# Mutating an antibody Fv against transcription elongation factor GreAB

The target was transcription elongation factor GreAB from Alteromonadales, possibly a single domain of it: MNTQPDLILSAHHLNLIEEWIEKLDLDEQRVEELETELARAQIVKHFDLPKDRVGMGSRVTFQLGNKAETFTKTLCFPHELKDFEDGISIFAPIGSALLGLAIGQTIHWPGARGEQVVKIIDVEQELVESGAE

The starting Fv, numbered sequentially along its heavy (H:) and light (L:) chains: VH: EVQLVESGGGVVQPGGSLRLSCAASGFTFSDVALHWVRQAPGKGLEWVSVITYGGADKYYADSVKGRFSISRDDSKNSLYLQMNSLRTEDTALYYCAKAPERLPGRRRPFRNQIDVWGQGTTVTVSS VL: QSVLTQPPSASGTPGQRVTISCSGSSSNIGRRYVNWYQQLPGTAPKLLIYSNNNRPSGVPDRFSGSKSGTSASLAISGLQSEDEADYYCAAGDSNNRTVFGGGTKLTVL

In silico complex, binder last:
Amino acid sequence: MNTQPDLILSAHHLNLIEEWIEKLDLDEQRVEELETELARAQIVKHFDLPKDRVGMGSRVTFQLGNKAETFTKTLCFPHELKDFEDGISIFAPIGSALLGLAIGQTIHWPGARGEQVVKIIDVEQELVESGAE
Amino acid sequence: EVQLVESGGGVVQPGGSLRLSCAASGFTFSDVALHWVRQAPGKGLEWVSVITYGGADKYYADSVKGRFSISRDDSKNSLYLQMNSLRTEDTALYYCAKAPERLPGRRRPFRNQIDVWGQGTTVTVSS
Amino acid sequence: QSVLTQPPSASGTPGQRVTISCSGSSSNIGRRYVNWYQQLPGTAPKLLIYSNNNRPSGVPDRFSGSKSGTSASLAISGLQSEDEADYYCAAGDSNNRTVFGGGTKLTVL
Repeated sequence: MNTQPDLILSAHHLNLIEEWIEKLDLDEQRVEELETELARAQIVKHFDLPKDRVGMGSRVTFQLGNKAETFTKTLCFPHELKDFEDGISIFAPIGSALLGLAIGQTIHWPGARGEQVVKIIDVEQELVESGAE
Repeated sequence: EVQLVESGGGVVQPGGSLRLSCAASGFTFSDVALHWVRQAPGKGLEWVSVITYGGADKYYADSVKGRFSISRDDSKNSLYLQMNSLRTEDTALYYCAKAPERLPGRRRPFRNQIDVWGQGTTVTVSS
Repeated sequence: QSVLTQPPSASGTPGQRVTISCSGSSSNIGRRYVNWYQQLPGTAPKLLIYSNNNRPSGVPDRFSGSKSGTSASLAISGLQSEDEADYYCAAGDSNNRTVFGGGTKLTVL
């Protein structure tokens, strides 16, 4: 029985994530965890992604561990980290947890010190055209 | 029942060629990556090559790169290894082997896990 | 020279616990799952442990695997004469190739 929240992903973002998984020398367990989440997601055309969903380039405000403190990060690929003061890689554990979630959703995700609880507070989505970084 | 049956082994002189075949049954052939692994007499296992789902990617051990070519024919449930410019050090029992089936919805190319091995076909390269 | 290093031999008496080590690098074991294969005399290898520490159906629970850093270990508890075989560790590497250990011949005394 799936107790995790539903995910909606842009087809374009999915394709880019898979391309970078192939290019990078990532930890196999981390890749398998992310691939499991990607496999259960509803895939939509890039510009049909609902505006409250986290995509690549989204500026996301979230809470950890059911605490009131919030964090704001921009979800990006590793090569884009230099482009955002508040960037977080899609391949970092928290970054992977954010993808495809909507405002108000909570996910349980494996972290460095055991399971993390991540709640989405706000999403500032930015969709770019196919072929752009 | 999953089966992998190798054939095409034999005795050849150095510089010769052989083509190995592996007939597969009992699983969805198009959903797995396939490997060749060899074992020289009295020696350990040496990975030779892998071909991914649909034949999109092929990888080779350095010892055979440029001389061996892996291929698959999903319509015949068959895996092949074309071996050219054979050397005495290629003498071995050659195993066909399969990776686990691809899970639906996942796009990862293949796992390096081998679930099932064939019984092997012998290649002897000698003058 | 195999990429993964195993002791060439190991031995034990029935009922004892034996471990077989497998040493690699950050480009293989450090970032990839480790699998173990058992090869009984005169037979093809078979999968014994996958994804570091999982047993396929039919493998007794006296076989266990672990991984730490760039090293892995296979443990066999309650050693039986039928465990006499060659044991190989394996992992993928950064170039999408599979690398094997040199194998360990286990003798049950």

The structures and binding effects described here, however plausible, were computed and not measured.

Round 1. H:P104→D was strongly disfavored by the calculation. The proline, in CDR-H3, had only grazed target residue A39 (target residues carry no prefix), and with aspartate the complex could no longer be placed with confidence. Proline may have been holding the loop in shape, and an added negative charge probably suited this acidic surface poorly.

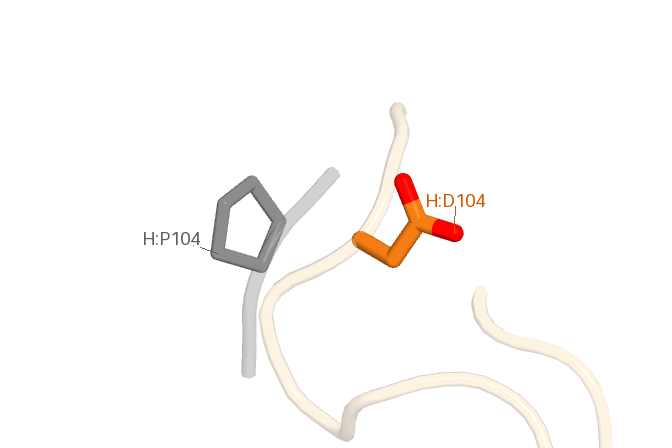
H:P104→D, with no target residue near enough to draw; in the close-ups, the old side chain is gray, the new one orange and target residues blue. The close-ups each come from a single predicted structure, whose polar contacts are dashed; the discussion ignores those that don't recur across predictions.

Round 2. The calculation disfavored L:S94→T in CDR-L3. Serine had made a hydrogen bond to D25, in a target loop, whereas threonine merely rested against that residue. Threonine also has a hydroxyl, but its extra methyl group may have kept it from pointing the right way.

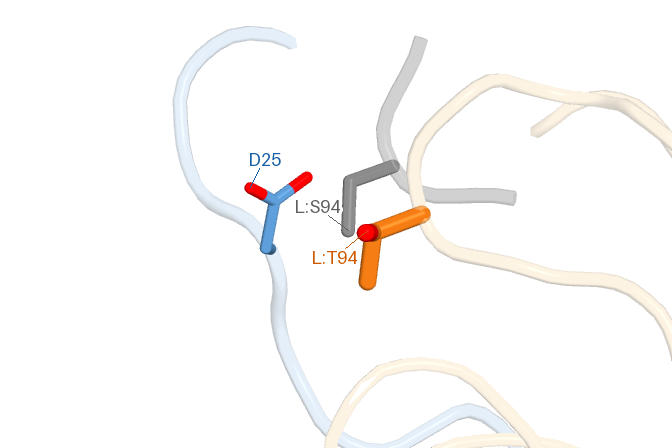
L:S94→T beside target D25.

Round 3. H:R108→N, in CDR-H3, was heavily disfavored. The arginine had lain against the helical residue E35, and the asparagine variant gave no reliable pose. A short, neutral side chain presumably lacked the reach and charge to engage the target's glutamates.

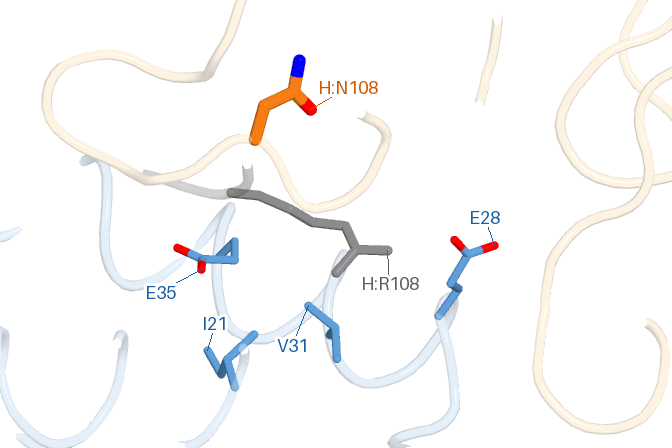
H:R108→N with target I21, E28, V31 and E35.

Round 4. L:R32→F, in CDR-L1, was also strongly disfavored. Arginine had formed a salt bridge with D25, donated a hydrogen bond to the L26 backbone and leaned on E28. Phenylalanine can supply neither the charge nor that hydrogen bond, which likely explains why no dependable binding mode emerged.

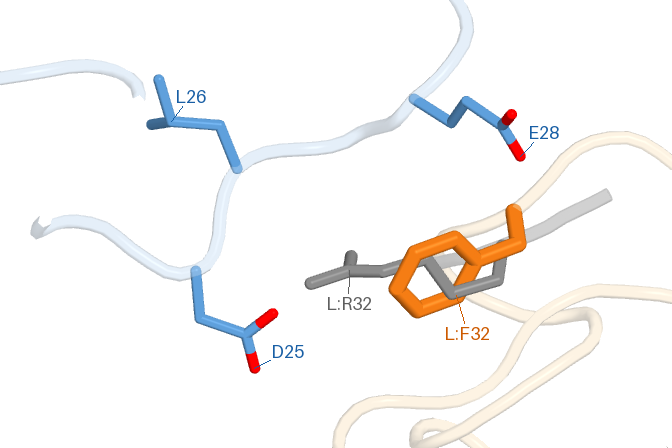
L:R32→F with target D25, L26 and E28.

Round 5. L:R32→K was favored by the calculation and became the running best. Lysine kept the arginine's contacts with D25, L26 and E28, but the pose shifted. In CDR-H3, H:R107 left E18 to pack and form a salt bridge with E32, while H:R108 came up against E18. The gain may have come from this rearrangement, with the smaller cationic group letting the Fv settle differently.

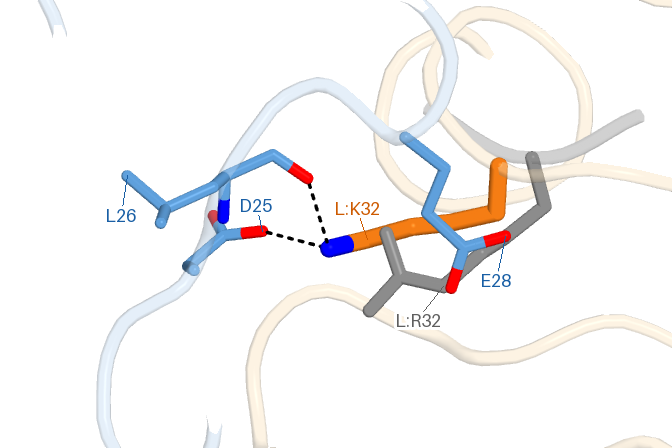
L:R32→K with target D25, L26 and E28.

Round 6. H:R111→N was sharply disfavored against the new running best. In that design, this CDR-H3 arginine held E22 through both a salt bridge and a hydrogen bond to its backbone. Asparagine made no lasting contact, the pose moved, and H:R107 slipped from E32 back to E18. The long, charged side chain appeared to anchor the loop.

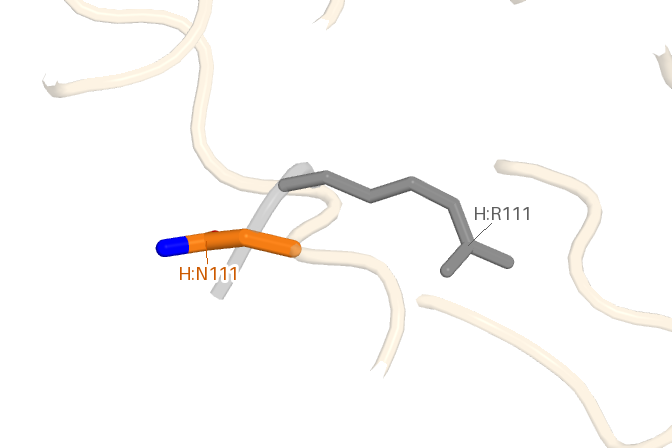
H:R111→N, with the old binder laid onto the new pose and no target residue near enough to draw.

Round 7. The calculation disfavored H:R106→A. In the running best this arginine only brushed A39, and alanine did the same, so the local contacts offered no explanation. Elsewhere, H:R107 lost E32, H:F110 lost E28, and H:D57 in CDR-H2 came close to the like-charged E22. The arginine may have helped indirectly, through loop shape or overall charge.

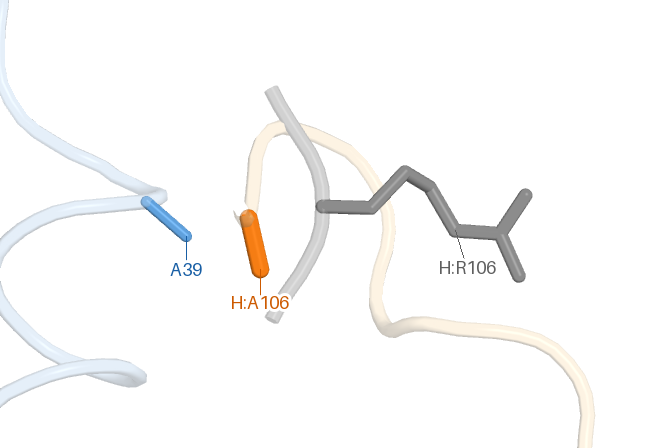
H:R106→A beside target A39.

Round 8. L:D93→Y, in CDR-L3, was disfavored. Aspartate had been at the fringe of D25, so removing it might have relieved some repulsion, but tyrosine found no steady partner. The pose shifted, again separating H:R107 from E32 and H:F110 from E28, and bringing H:D57 near E22. The bulky ring may have disturbed how the Fv sat.

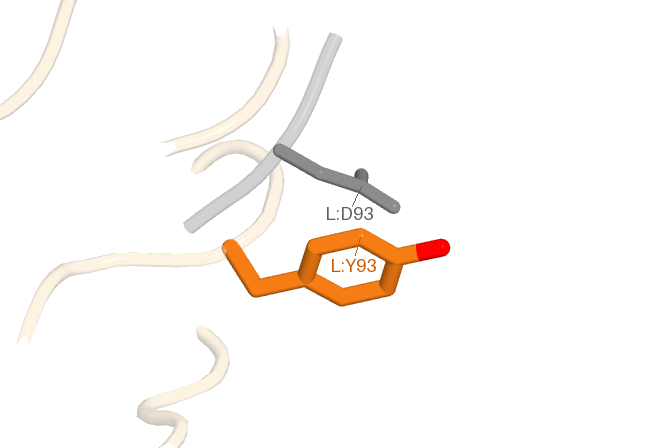
L:D93→Y, with no target residue near enough to draw.

Round 9. H:R102→K, in CDR-H3, was favored and joined L:K32 in the running best. Arginine had formed a salt bridge with E22, whereas lysine had no persistent contact with the target, and H:R108 also stopped packing against E35. The positive charge was conserved, but these contact changes did not explain the improvement.

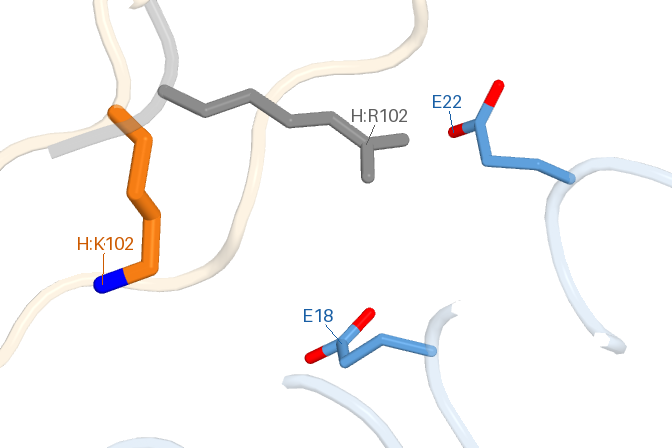
H:R102→K with target E18 and E22.

Round 10. H:R108→Y came out disfavored. By now the arginine formed a salt bridge with E18. Tyrosine instead lay against E32 and E35 and made a hydrogen bond to E32, while H:R107 lost both of those residues. The ring seemed to take over its neighbor's site, trading charge pairs for neutral contacts.

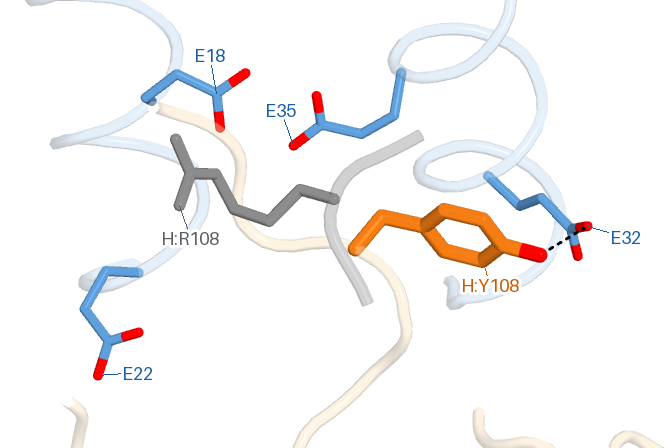
H:R108→Y with target E18, E22, E32 and E35.

Round 11. The calculation strongly disfavored L:R31→Y in CDR-L1. Arginine had gripped D25 through a salt bridge and a hydrogen bond to its backbone, while its own main chain bonded to that of E28. With tyrosine, no trustworthy pose was found. As at the neighboring position, an aromatic ring seemed a poor substitute for a cation facing this acidic loop.

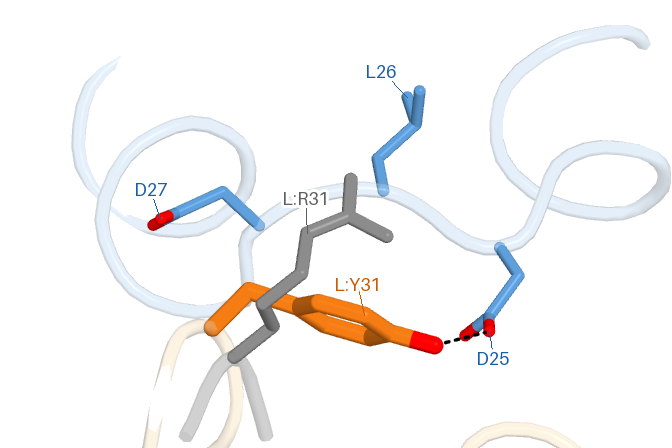
L:R31→Y with target D25, L26 and D27.

Round 12. H:G105→K was disfavored by a wide margin. Glycine had hardly reached A39, and lysine packed against it, but the pose shifted and broke the salt bridges from H:D57 to K23 and from H:R107 to E32. Extra positive charge was therefore not enough, perhaps because CDR-H3 needed glycine's flexibility or small size here.

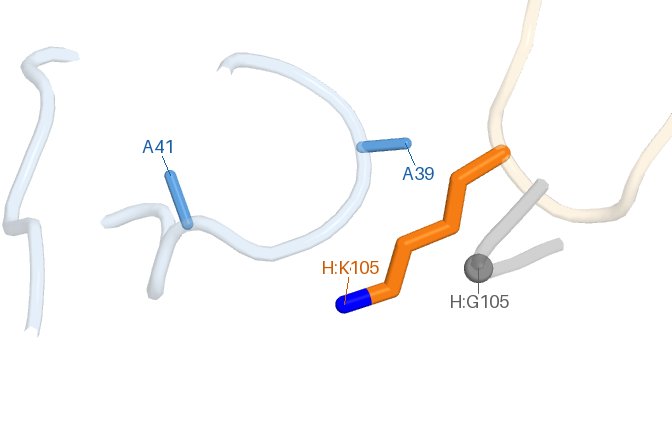
H:G105→K with target A39 and A41.

Round 13. L:K32→R, which restored the starting residue while keeping H:K102, was strongly disfavored. Arginine made the same contacts as lysine with D25, L26 and E28. However, H:R107 left E32 for L14, N15 and E18, and H:D57 lost its salt bridge with K23. This supported the inference from round 5 that lysine mattered through its effect on the rest of the interface.

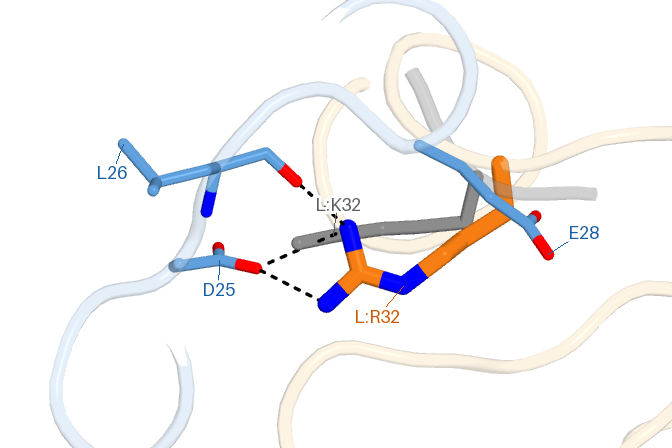
L:K32→R with target D25, L26 and E28.

Round 14. The calculation disfavored H:R108→I. Isoleucine packed against E18 and E22 but could not replace the salt bridge to E18, and H:R107 lost touch with E35. With polar, aromatic and aliphatic replacements all faring worse, this position appeared to need its positive charge.

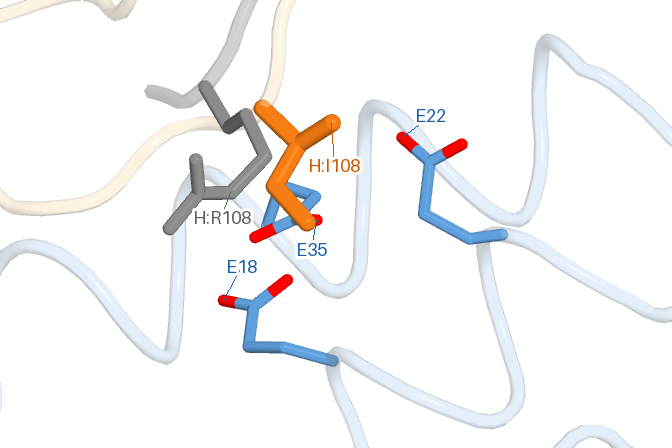
H:R108→I with target E18, E22 and E35.

Round 15. H:F110→I, in CDR-H3, was heavily disfavored. The phenyl ring had rested on E28, V31 and E32, a stretch of helix where valine and the glutamates' carbon chains offer some nonpolar surface. Isoleucine made no stable contact, the pose moved, and the H:D57–K23 and H:R107–E32 salt bridges broke. Hydrophobicity without the ring's shape and reach was apparently insufficient.

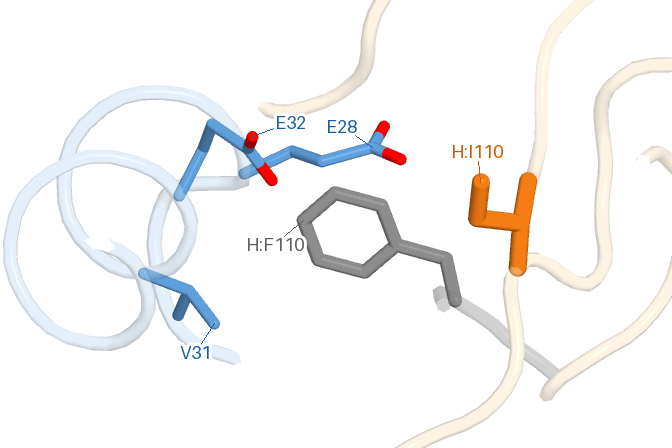
H:F110→I with target E28, V31 and E32.

Round 16. H:F110→Y was disfavored, though less severely than isoleucine. Tyrosine only skimmed E32, and the same salt bridges were lost. New links from H:R106 to E32 and from H:Y59 to E22 did not make up for this. The added hydroxyl may have stopped the ring from seating against V31.

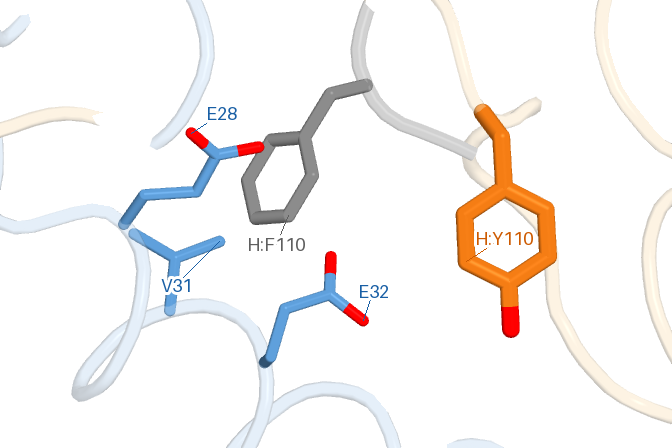
H:F110→Y with target E28, V31 and E32.

Round 17. H:F110→P was strongly disfavored by the calculation. Proline kept none of the ring's packing, and once more H:D57 lost K23 and H:R107 lost E32. Its short side chain probably could not reach the helix, and it may also have constrained the loop's backbone.

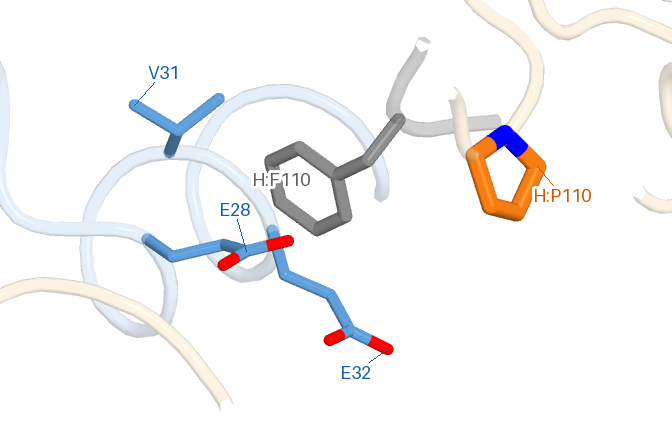
H:F110→P with target E28, V31 and E32.

The overall best was the design from round 9, which carried L:R32→K and H:R102→K and was strongly favored over the start, with a confidently predicted interface.

Its sequence: VH: EVQLVESGGGVVQPGGSLRLSCAASGFTFSDVALHWVRQAPGKGLEWVSVITYGGADKYYADSVKGRFSISRDDSKNSLYLQMNSLRTEDTALYYCAKAPEKLPGRRRPFRNQIDVWGQGTTVTVSS VL: QSVLTQPPSASGTPGQRVTISCSGSSSNIGRKYVNWYQQLPGTAPKLLIYSNNNRPSGVPDRFSGSKSGTSASLAISGLQSEDEADYYCAAGDSNNRTVFGGGTKLTVL

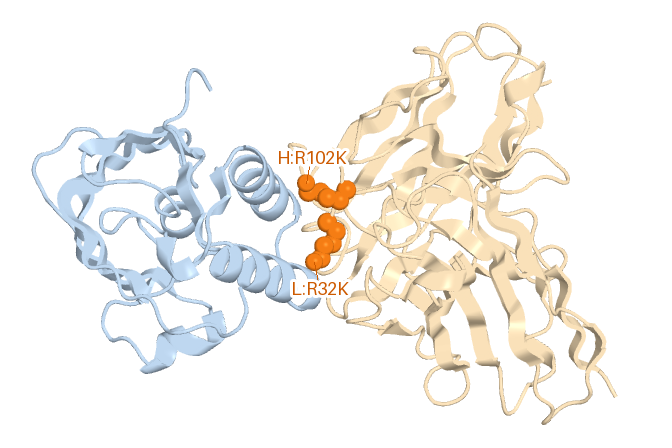
The final complex, with the target in pale blue, the binder in pale orange and side chains that differ from the start as orange spheres.

On this acidic target, the predictions favored well-placed positive charges around an aromatic contact. At the target loop, they favored L:R31 and L:K32 pairing with D25 and bonding to the backbone, with serine preferred over threonine at L:94. On the helices, the modelled interface rested on H:R108 with E18, H:R111 with E22, H:R107 with E32, and the plain phenyl ring of H:F110 on E28, V31 and E32. H:R107 was never mutated, but its salt bridge disappeared in many disfavored variants. Also untested were L:Y33, which lay across E28, Q29 and E32, the H:D57 salt bridge to K23, and the hydrogen bonds from H:Y59 and L:N96 to the backbone of E22 and K23.

The predictions preferred lysine to arginine at L:32 and H:102, although neither gain showed in that residue's own contacts. They argued against neutral replacements for the interface cations, aromatic ones included, and against even a small change to H:F110. They also favored leaving H:P104, H:G105, H:R106 and L:D93 alone, since mutations there cost predicted binding even though those residues scarcely met the target when they were replaced.